# Tuning an antibody against a Flavobacterium nucleotidyltransferase

The target, a nucleotidyltransferase family protein from an unclassified Flavobacterium: MSSFGLSSNYITKINSVFHQYFNIDEVIIFGSRAKGNYRDNSDIDLAIKGKLIDLSTLQQIENKLEELYIPNFIDLIIFDKIENPHLVNHINRVGKQFYKKGKSY

The starting binder, an antibody Fv: VH: QVQLQQPGAELVKPGTSMKLSCKASGYITDKSAMHWVKQRPGQGLEWIGMIFAVDGKAKYNENFKSKATLTVDKSSSTAYMQFSSLTSEDSAVYYCVRVIYSDDYDGEPDIYWGQGTTLTVSS VL: DIVLTQSPASLAVSLGQRATISCRASESVKGFGFIGLHWYQQKPGQPPKLLIFRASELISGIPVRFSGSGSRTDFTLTINPVEADDVATYYCHQGSDSSSTFGSGTKLEIK

This is the structural model for those sequences.
């Protein structure tokens, strides 16, 4: 089963990284994969929602995601630090839940 | 077709303040952000700041926070950059740049540059 | 703020040869929406003209002899083959959510 044009294996690997961080409450996928107009090589655009997530932690998460050897580029941002209202509006309008803390299958 | 109209040249004295204008063809909608870029003669491009039309919030390059104030008047479809207390170091070409955001957000950009205003600050 | 370091500062290339311009970012550059590393061409007396969007996406109407590559911190603009019309200054540009930075520029000349 795939979601957002991604294999369930890739989704599981990505979420295993987010699970390591207790202060991540939710991750939202946006962009083409959330809209459904992606190509196979489209980026994976993710916004992290949580408390007290700083840039050092974001860098750690990015490094762990690169070690998964997923061929798509993963763009990761901290939602509460977004300063462009058009990006916030885009995520709020088209974004879909990719990860939720405490949720299992 | 000309998207942004800027005065070609302005000559002013040191110590004055002034407002450079950038008039957009059509309406500056809530989907627009207006940027300003400085270029001194023979030198590179420096980003000054930007303003979102939707809420009027501006962001500035730290080096320009005390020098420039950005505004947008949607009723006149005009963006403005106001200088405080001009010096000879402010002599440069100033470009306005219009960025239009689409619902797609990830498509080919809709970005338009003005022709620039040559500002000369001379005593 | 991200610092963009371009090299070389100037470049002389024979007509028909390849020109390669490098841009290095002080921090990793993301690539989605209007956020990313872009390349501009500027001729004297003219505003900059956008060539490449988000590292490698060629803008409609720009000749295919312009190409961009790279990711994260290391980016390259390639012009192949170089033509007389390509004499200009080239800037890399990083656009972000709420800020923007330009490289110092690379002047291309025909030798």
């Amino acid at each position: 089963m795939s979601s957002f044009g991604l294999s369930s294996n890739y989704i599981t690997k990505i979420n295993s990284v987010f699970h390591q961080y207790f202060n991540i409450d939710e991750v939202i996928i946006f962009g083409s994969r959330a809209k459904g107009n992606y190509r196979d090589n489209s980026d994976i655009d993710l916004a992290i929602k949580g408390k007290l997530i700083d840039l050092s932690t974001l860098q750690q998460i990015e490094n762990k995601l690169e070690e998964l050897y997923i061929p798509n580029f993963i763009d990761l941002i901290i939602f509460d630090k977004i300063e462009n209202p058009h990006l916030v509006n885009h995520i709020n309008r088209v974004g879909k839940q990719f990860y939720k803390k405490g949720k299992s299958y | 077709q000309v998207q942004l109209q800027q005065p070609g040249a302005e000559l002013v004295k040191p110590g004055t303040s002034m407002k450079l204008s950038c008039k957009a063809s059509g309406y500056i909608t809530d989907k627009s952000a207006m940027h300003w870029v400085k270029q001194r003669p023979g030198q590179g491009l420096e980003w000054i700041g930007m303003i979102f039309a939707v809420d009027g919030k501006a962001k500035y390059n730290e080096n320009f926070k005390s020098k420039a104030t950005l505004t947008v008047d949607k009723s006149s479809s005009t963006a403005y950059m106001q200088f405080s207390s001009l010096t000879s170091e402010d002599s440069a070409v100033y470009y306005c740049v219009r960025v239009i955001y689409s619902d797609d957000y990830d498509g080919e950009p809709d970005i338009y540059w003005g022709q620039g205003t040559t500002l000369t600050v001379s005593s | 703020d991200i610092v963009l370091t371009q090299s070389p500062a100037s470049l002389a290339v024979s007509l028909g040869q390849r020109a390669t311009i490098s841009c290095r970012a002080s921090e990793s550059v993301k690539g989605f929406g209007f956020i990313g590393l872009h390349w501009y061409q500027q001729k004297p007396g003219q505003p900059p003209k956008l060539l490449i969007f988000r590292a490698s996406e060629l803008i409609s109407g720009i000749p295919v002899r312009f190409s961009g590559s790279g990711s994260r911190t290391d980016f390259t603009l390639t012009i192949n083959p170089v033509e007389a019309d390509d004499v200009a200054t080239y800037y890399c540009h990083q656009g972000s959510d709420s800020s923007s930075t330009f490289g110092s520029g690379t002047k291309l000349e025909i030798k």

All structures and binding outcomes here are computational predictions, not assay results. HC and LC mark the antibody's heavy and light chains, each numbered sequentially; residues without a chain label belong to the target.

The site centres on the target's Glu83 to His90 stretch, met by CDR-H2, CDR-H3 and CDR-L3. Aspartates in CDR-H3 pair with Lys35 and Arg93, while CDR-L1 lies on a mixed acidic and hydrophobic surface around Glu62, Asp75 and Ile77.

## Step 1: LC Gly31His and LC Phe32Trp

In which direction do these swaps shift affinity?

Result: Downward; predicted affinity drops below the starting design's.

LC His31 keeps glycine's backbone hydrogen bond to Asp75. LC Trp32 still rests against Phe30, Asp75, Ile77 and Leu87 but loses Asp45, and LC Lys30 leaves Ile77. The added bulk may fit this surface less well.

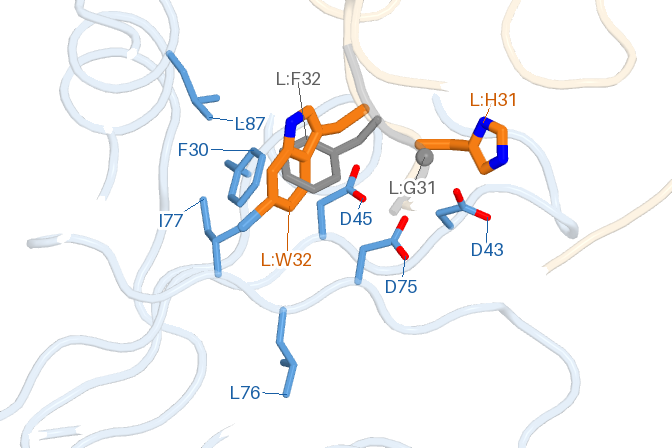
LC Phe32Trp and LC Gly31His near Phe30, Asp45, Asp75 and Ile77, with old side chains gray, new ones orange and target residues blue. Each close-up shows one of several predicted models, with close polar atoms joined by dashes; the text follows the consensus of the predictions, so the two can differ.

## Step 2: HC Lys31Asn and HC Asp55Asn

Should you expect these swaps to leave binding intact, or change it?

Result: Leave it intact, by prediction.

HC Asn31 grazes His86 as lysine does, and HC Asn55 brushes Pro85 where aspartate has no stable partner. These peripheral charges seem to matter little. HC Asp104 gains a backbone hydrogen bond to His90, but the starting design stays.

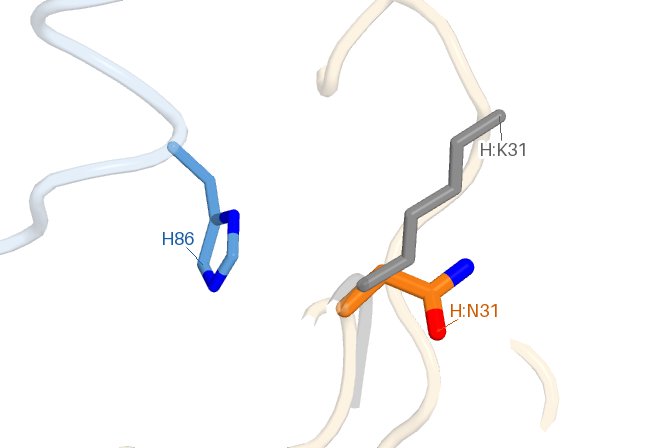
HC Lys31Asn beside His86.

## Step 3: HC Tyr101Ser and LC Phe32Met

In short, what is the expected effect on binding?

Result: Expected to diminish it greatly.

HC Tyr101 hydrogen-bonds to Asn84 and leans on His86; the short serine only skims His86. LC Met32 loses the phenyl ring's contacts with Asp45 and Leu87. Either missing ring could explain the drop, which comes despite a new salt bridge from LC Glu57 to Arg39.

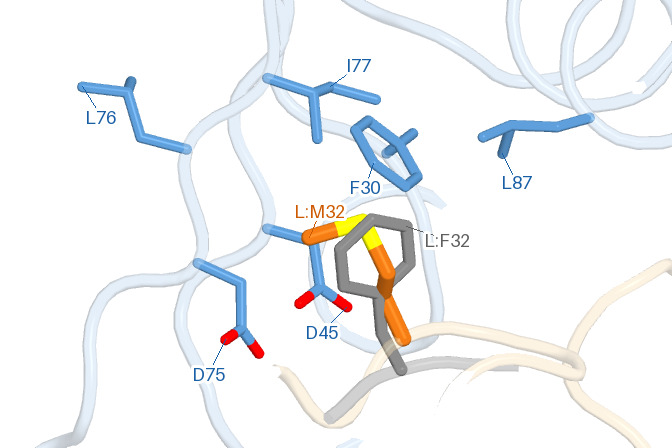
LC Phe32Met among Phe30, Asp45, Asp75, Ile77 and Leu87.

## Step 4: HC Tyr105His and LC Ile35Tyr

Does this pair do anything to binding at all?

Result: Not really; it is predicted to be neutral, and is not kept.

The smaller HC His105 retains His90 but gives up His86 and Leu87. LC Tyr35 settles against Leu87, which isoleucine hardly reaches, so one swap may offset the other.

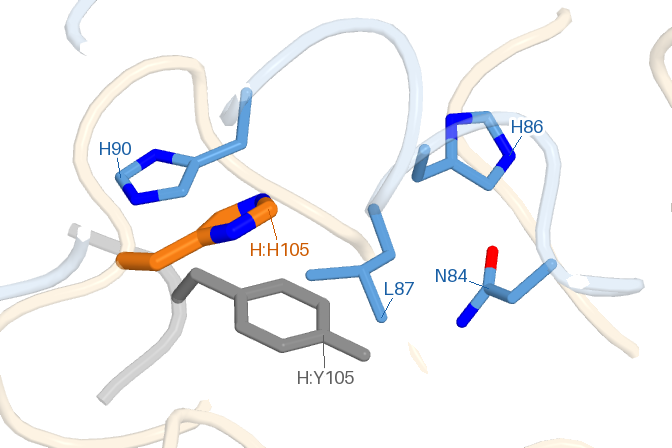
HC Tyr105His near His86, Leu87 and His90.

## Step 5: HC Phe52Asn and HC Tyr105Trp

Do these swaps compromise binding relative to the best design so far?

Result: Yes, predicted binding suffers badly.

Beforehand, HC Phe52 covers Asn84, Pro85 and His86, and HC Tyr105 covers His86, Leu87 and His90. The variant cannot be placed reliably on the target, so lost aromatic packing and crowding by tryptophan are only guesses.

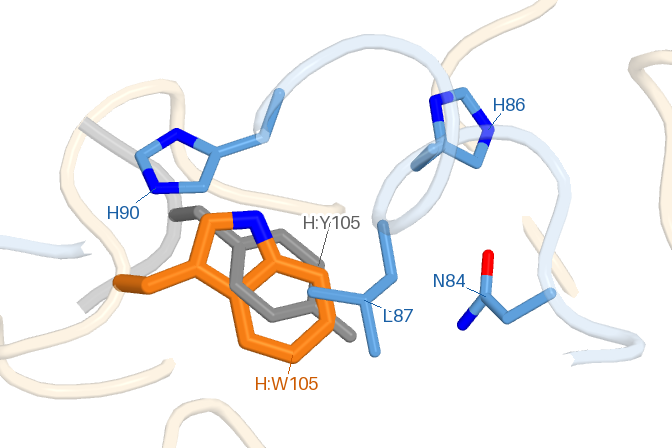
HC Tyr105Trp with Asn84, His86, Leu87 and His90.

## Step 6: HC Tyr101Arg

Does this swap leave binding intact?

Result: No, it severely impairs modelled binding.

No trustworthy bound arrangement emerges, but this lone swap shows that the position matters. Flexible, charged arginine probably cannot replace a ring that rests on His86 while hydrogen-bonding to Asn84.

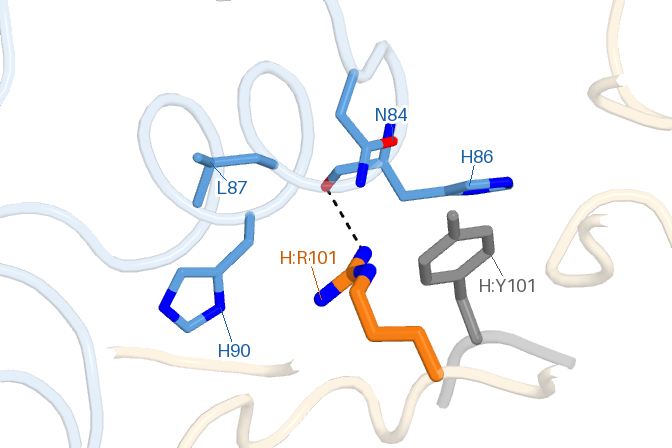
HC Tyr101Arg with Asn84, His86, Leu87 and His90.

## Step 7: HC Tyr101Asn and LC Lys30Arg

Which way does this pair move affinity?

Result: Downward; predicted affinity falls steeply.

HC Asn101 loses both the Asn84 hydrogen bond and the His86 packing. LC Arg30 preserves lysine's salt bridge to Glu62 and bond to the Leu76 backbone, but leaves Ile77. Given step 6, losing tyrosine is the likelier cause.

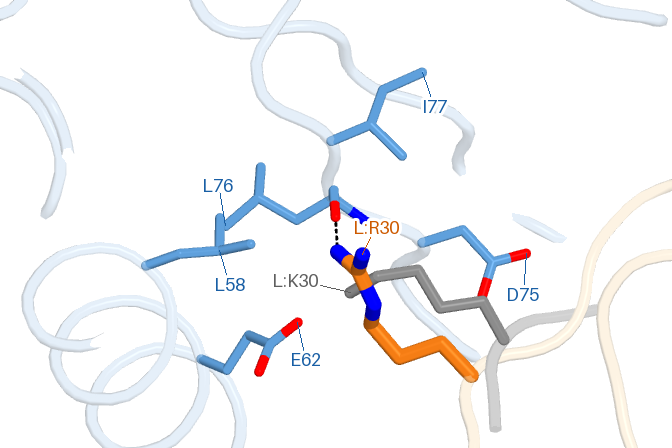
LC Lys30Arg near Glu62, Leu76 and Ile77.

## Step 8: LC Asp97Tyr

Will binding hold steady after this swap, or change?

Result: It is predicted to change for the worse.

LC Asp97 nestles against Ile82, Glu83 and Asn84, hydrogen-bonding to the backbone of the latter two. Tyrosine makes only glancing contact. A compact carboxylate, good at accepting bonds from backbone amides, apparently suits this loop better.

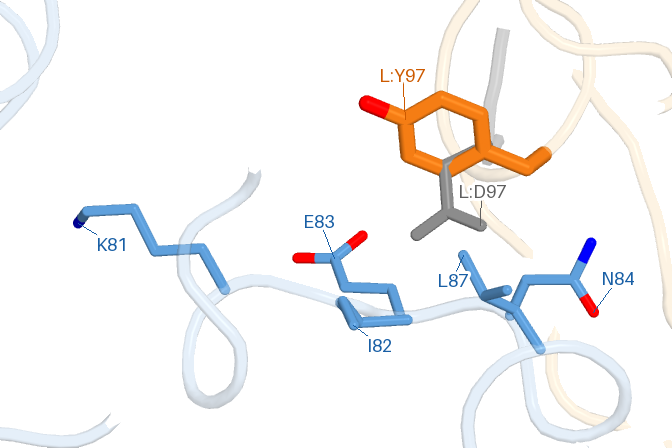
LC Asp97Tyr beside Ile82, Glu83 and Asn84.

## Step 9: HC Val54Ile

What effect should this swap have?

Result: Expected to enhance binding.

Valine touches Pro85; isoleucine, one carbon larger, reaches His86 too and plausibly fills the space better. Elsewhere, HC Asp104 gains bonds to His90 and Arg93, while some packing is lost, including that of HC Phe52 on His86. HC Ile54 is carried forward.

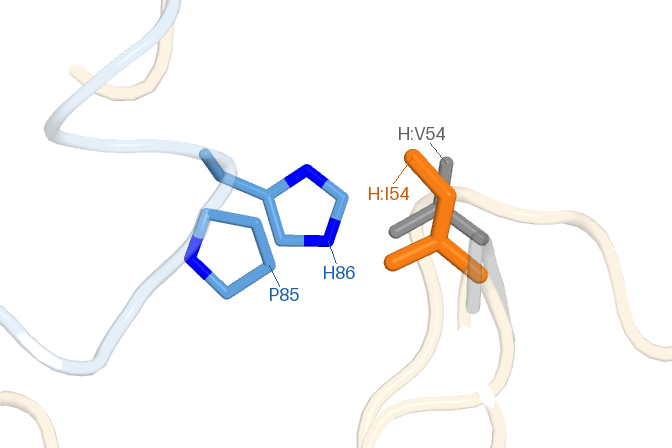
HC Val54Ile beside Pro85 and His86.

## Step 10: HC Ile54Val and HC Glu108Arg

Do these swaps make any difference?

Result: Not really; computed binding is about the same.

The restored HC Val54 touches His86 but not Pro85, and neither residue at HC 108 holds a target contact. Arginine might offset the reversal of step 9, though the contacts do not show how. Neither swap is kept.

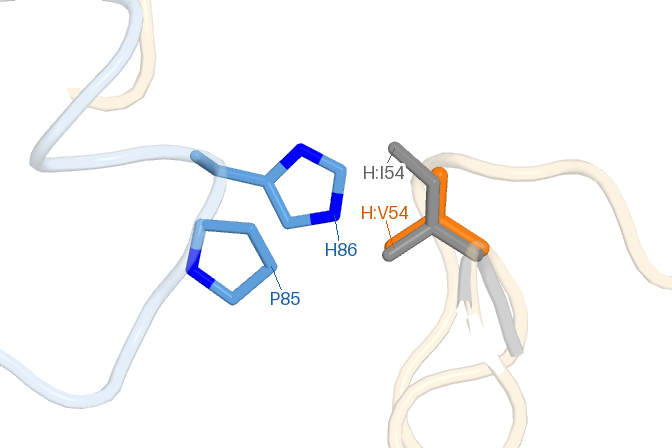
HC Ile54Val beside Pro85 and His86.

## Step 11: LC Gly31Tyr and LC Asp97Tyr

Is binding compromised compared with the best design so far?

Result: Yes, heavily, according to the prediction.

LC Tyr31 loses the backbone bond to Asp75, and neighbouring LC Lys30 loses its Glu62 salt bridge. LC Tyr97 engages Asn84 and Leu87 but gives up Ile82 and the Glu83 backbone. Both light-chain loops probably pay a price.

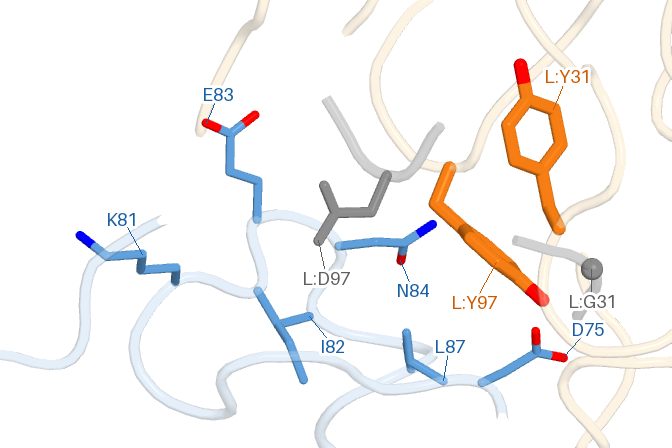
LC Asp97Tyr and LC Gly31Tyr with Asp75, Glu83, Asn84 and Leu87.

## Step 12: HC Tyr101His and LC Gly31Arg

Does binding come through these swaps intact?

Result: No, predicted binding is greatly impaired.

HC His101 keeps a ring on His86 but lacks the Asn84 hydrogen bond. LC Arg31 loses glycine's bond to Asp75 and finds no lasting partner. Either loss could contribute.

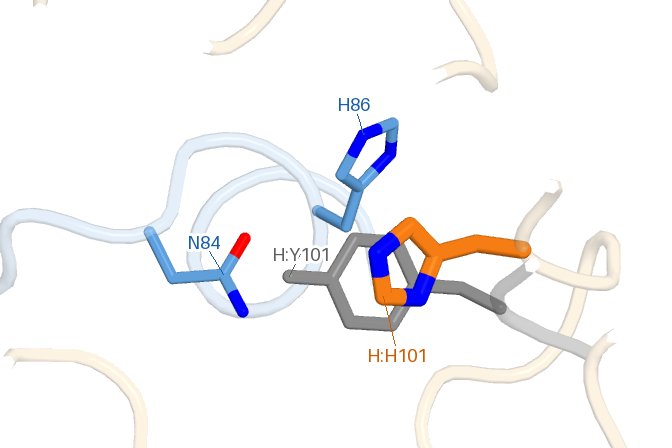
HC Tyr101His beside Asn84 and His86.

## Step 13: LC Lys30Tyr and LC Phe32Tyr

Do the two tyrosines shift affinity up, down or neither way?

Result: Down; computed affinity drops sharply.

Uncharged LC Tyr30 forfeits the Glu62 salt bridge and the Leu76 backbone bond. LC Phe32 by now lies against Phe30, Gly31, Asp45, Leu87 and His90, whereas tyrosine merely brushes Leu55 and Ile77. The loop appears to lose its seat.

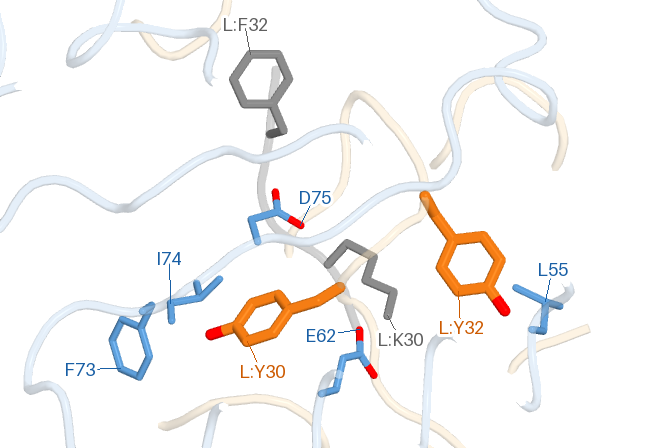
LC Phe32Tyr and LC Lys30Tyr near Leu55, Glu62, Phe73 and Asp75, with the old binder overlaid on the new pose.

## Step 14: HC Tyr105Phe and LC Ser28His

Should you expect binding to stay the same, or change?

Result: Expect a change for the better.

Without the hydroxyl, HC Phe105 keeps His86 and Leu87 and adds Asn84, perhaps sitting more snugly. LC His28 trades serine's faint contact with Phe73 for faint ones with Glu62 and Glu66. CDR-L3 also gains hydrogen bonds to Glu83 and Asn84. Credit cannot be divided, and both swaps are carried forward.

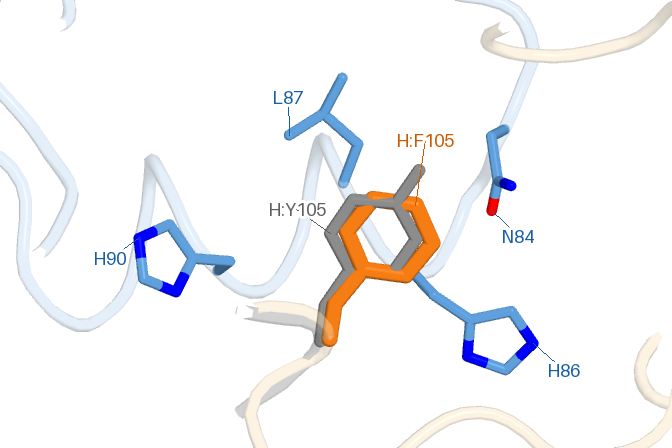
HC Tyr105Phe among Asn84, His86, Leu87 and His90.

## Step 15: HC Asp104Leu and LC Gly31Lys

Briefly, what should these swaps do to binding?

Result: They are expected to diminish it.

HC Asp104 forms salt bridges with Lys35 and Arg93 and a backbone bond to His90; leucine manages only a backbone bond to Lys35. LC Lys31 exchanges the Asp75 bond for a salt bridge to Asp43, seemingly too little compensation.

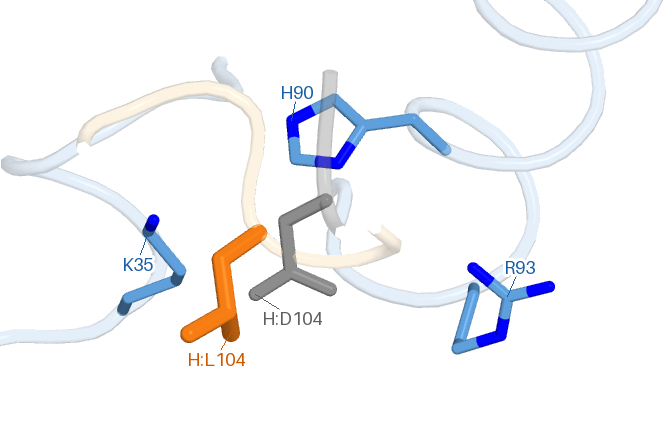
HC Asp104Leu near Lys35, His90 and Arg93.

## Step 16: HC Asp30His and LC Ser98Tyr

Does this pair affect binding at all?

Result: Yes, it weakens predicted binding greatly.

HC His30 preserves the backbone bond to His86, while LC Tyr98 replaces serine's hydrogen bond to Glu83 with packing. That lost bond may matter, but the contacts hardly explain so large a drop.

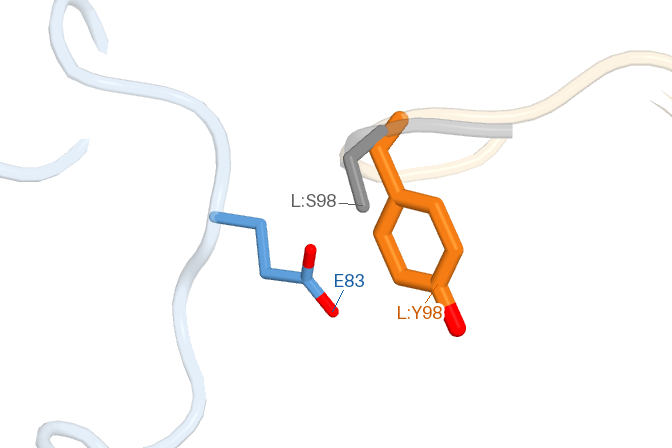
LC Ser98Tyr beside Glu83.

## Step 17: HC Ile28Leu and HC Phe105Tyr

Do these swaps compromise the best design so far?

Result: Yes, modelled binding is weaker.

Neither residue at HC 28 engages the target. The ring at HC 105 trades Asn84 for His90, and HC Ile54 leaves Pro85. Alongside step 14, this suggests a preference for phenylalanine, though neither step isolates it.

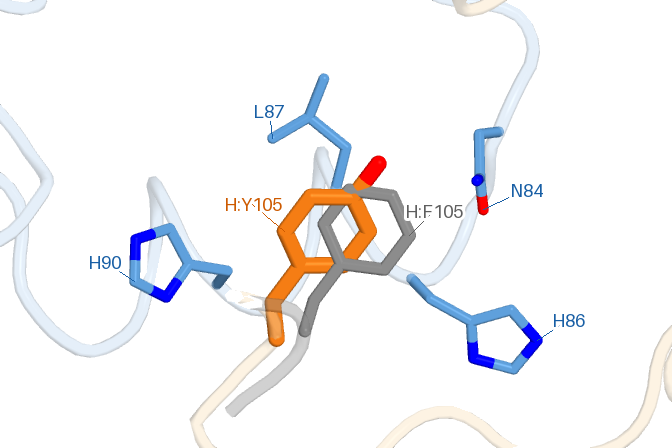
HC Phe105Tyr among Asn84, His86, Leu87 and His90.

## Step 18: HC Glu108Arg and LC Phe34Pro

Do these swaps leave binding intact?

Result: Yes, and they are predicted to improve it.

Neither position has a steady target contact before or after, so contacts offer no explanation. Proline might stiffen CDR-L1, or arginine might temper the negative charge of CDR-H3. Both swaps are kept.

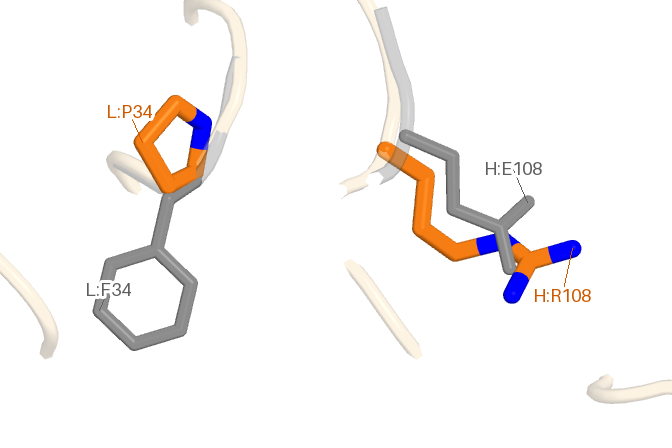
HC Glu108Arg and LC Phe34Pro, with no target residue close enough to draw.

## The resulting design

The best design overall: VH: QVQLQQPGAELVKPGTSMKLSCKASGYITDKSAMHWVKQRPGQGLEWIGMIFAIDGKAKYNENFKSKATLTVDKSSSTAYMQFSSLTSEDSAVYYCVRVIYSDDFDGRPDIYWGQGTTLTVSS VL: DIVLTQSPASLAVSLGQRATISCRASEHVKGFGPIGLHWYQQKPGQPPKLLIFRASELISGIPVRFSGSGSRTDFTLTINPVEADDVATYYCHQGSDSSSTFGSGTKLEIK

It carries HC Val54Ile, HC Tyr105Phe, HC Glu108Arg, LC Ser28His and LC Phe34Pro, and is predicted to bind far better than the start. In its confidently modelled interface, LC His28 now rests on Glu62 and hydrogen-bonds to Glu66.

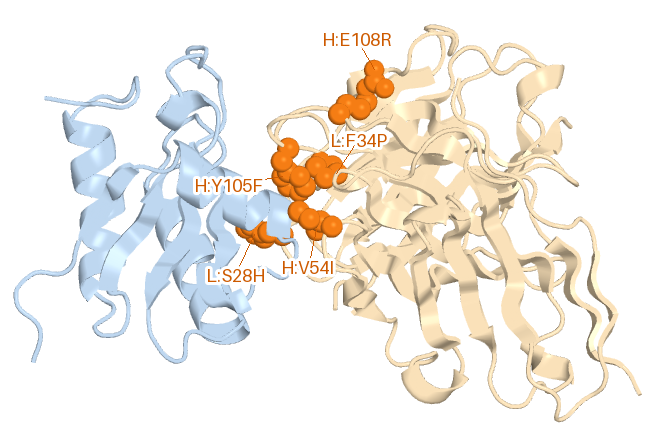
The whole final complex, with the target pale blue, the binder pale orange and side chains that differ from the start as orange spheres.

## What this target wants

Around Asn84 to Leu87, the predictions favor rings and hydrophobic packing: tyrosine at HC 101 above all, isoleucine at HC 54, and probably phenylalanine at HC 105 and HC 52. Along Glu83 and Asn84 they favor small hydrogen-bonding residues, LC Asp97 and, less certainly, LC Ser98.

Paired swaps suggest keeping charges matched, with HC Asp104 facing Lys35 and Arg93 and LC Lys30 facing Glu62. They also support keeping LC Gly31 against Asp75 and LC Phe32 on the patch around Phe30 and Leu87. HC Arg108 and LC Pro34 are favored together, without steady target contact.

Avoid replacing HC Tyr101, putting tyrosine at LC 97, adding a bulky side chain at LC 31 or altering LC Phe32. Every variant with such a swap is predicted to bind worse, although those at LC 31 and LC 32 always come with a second change.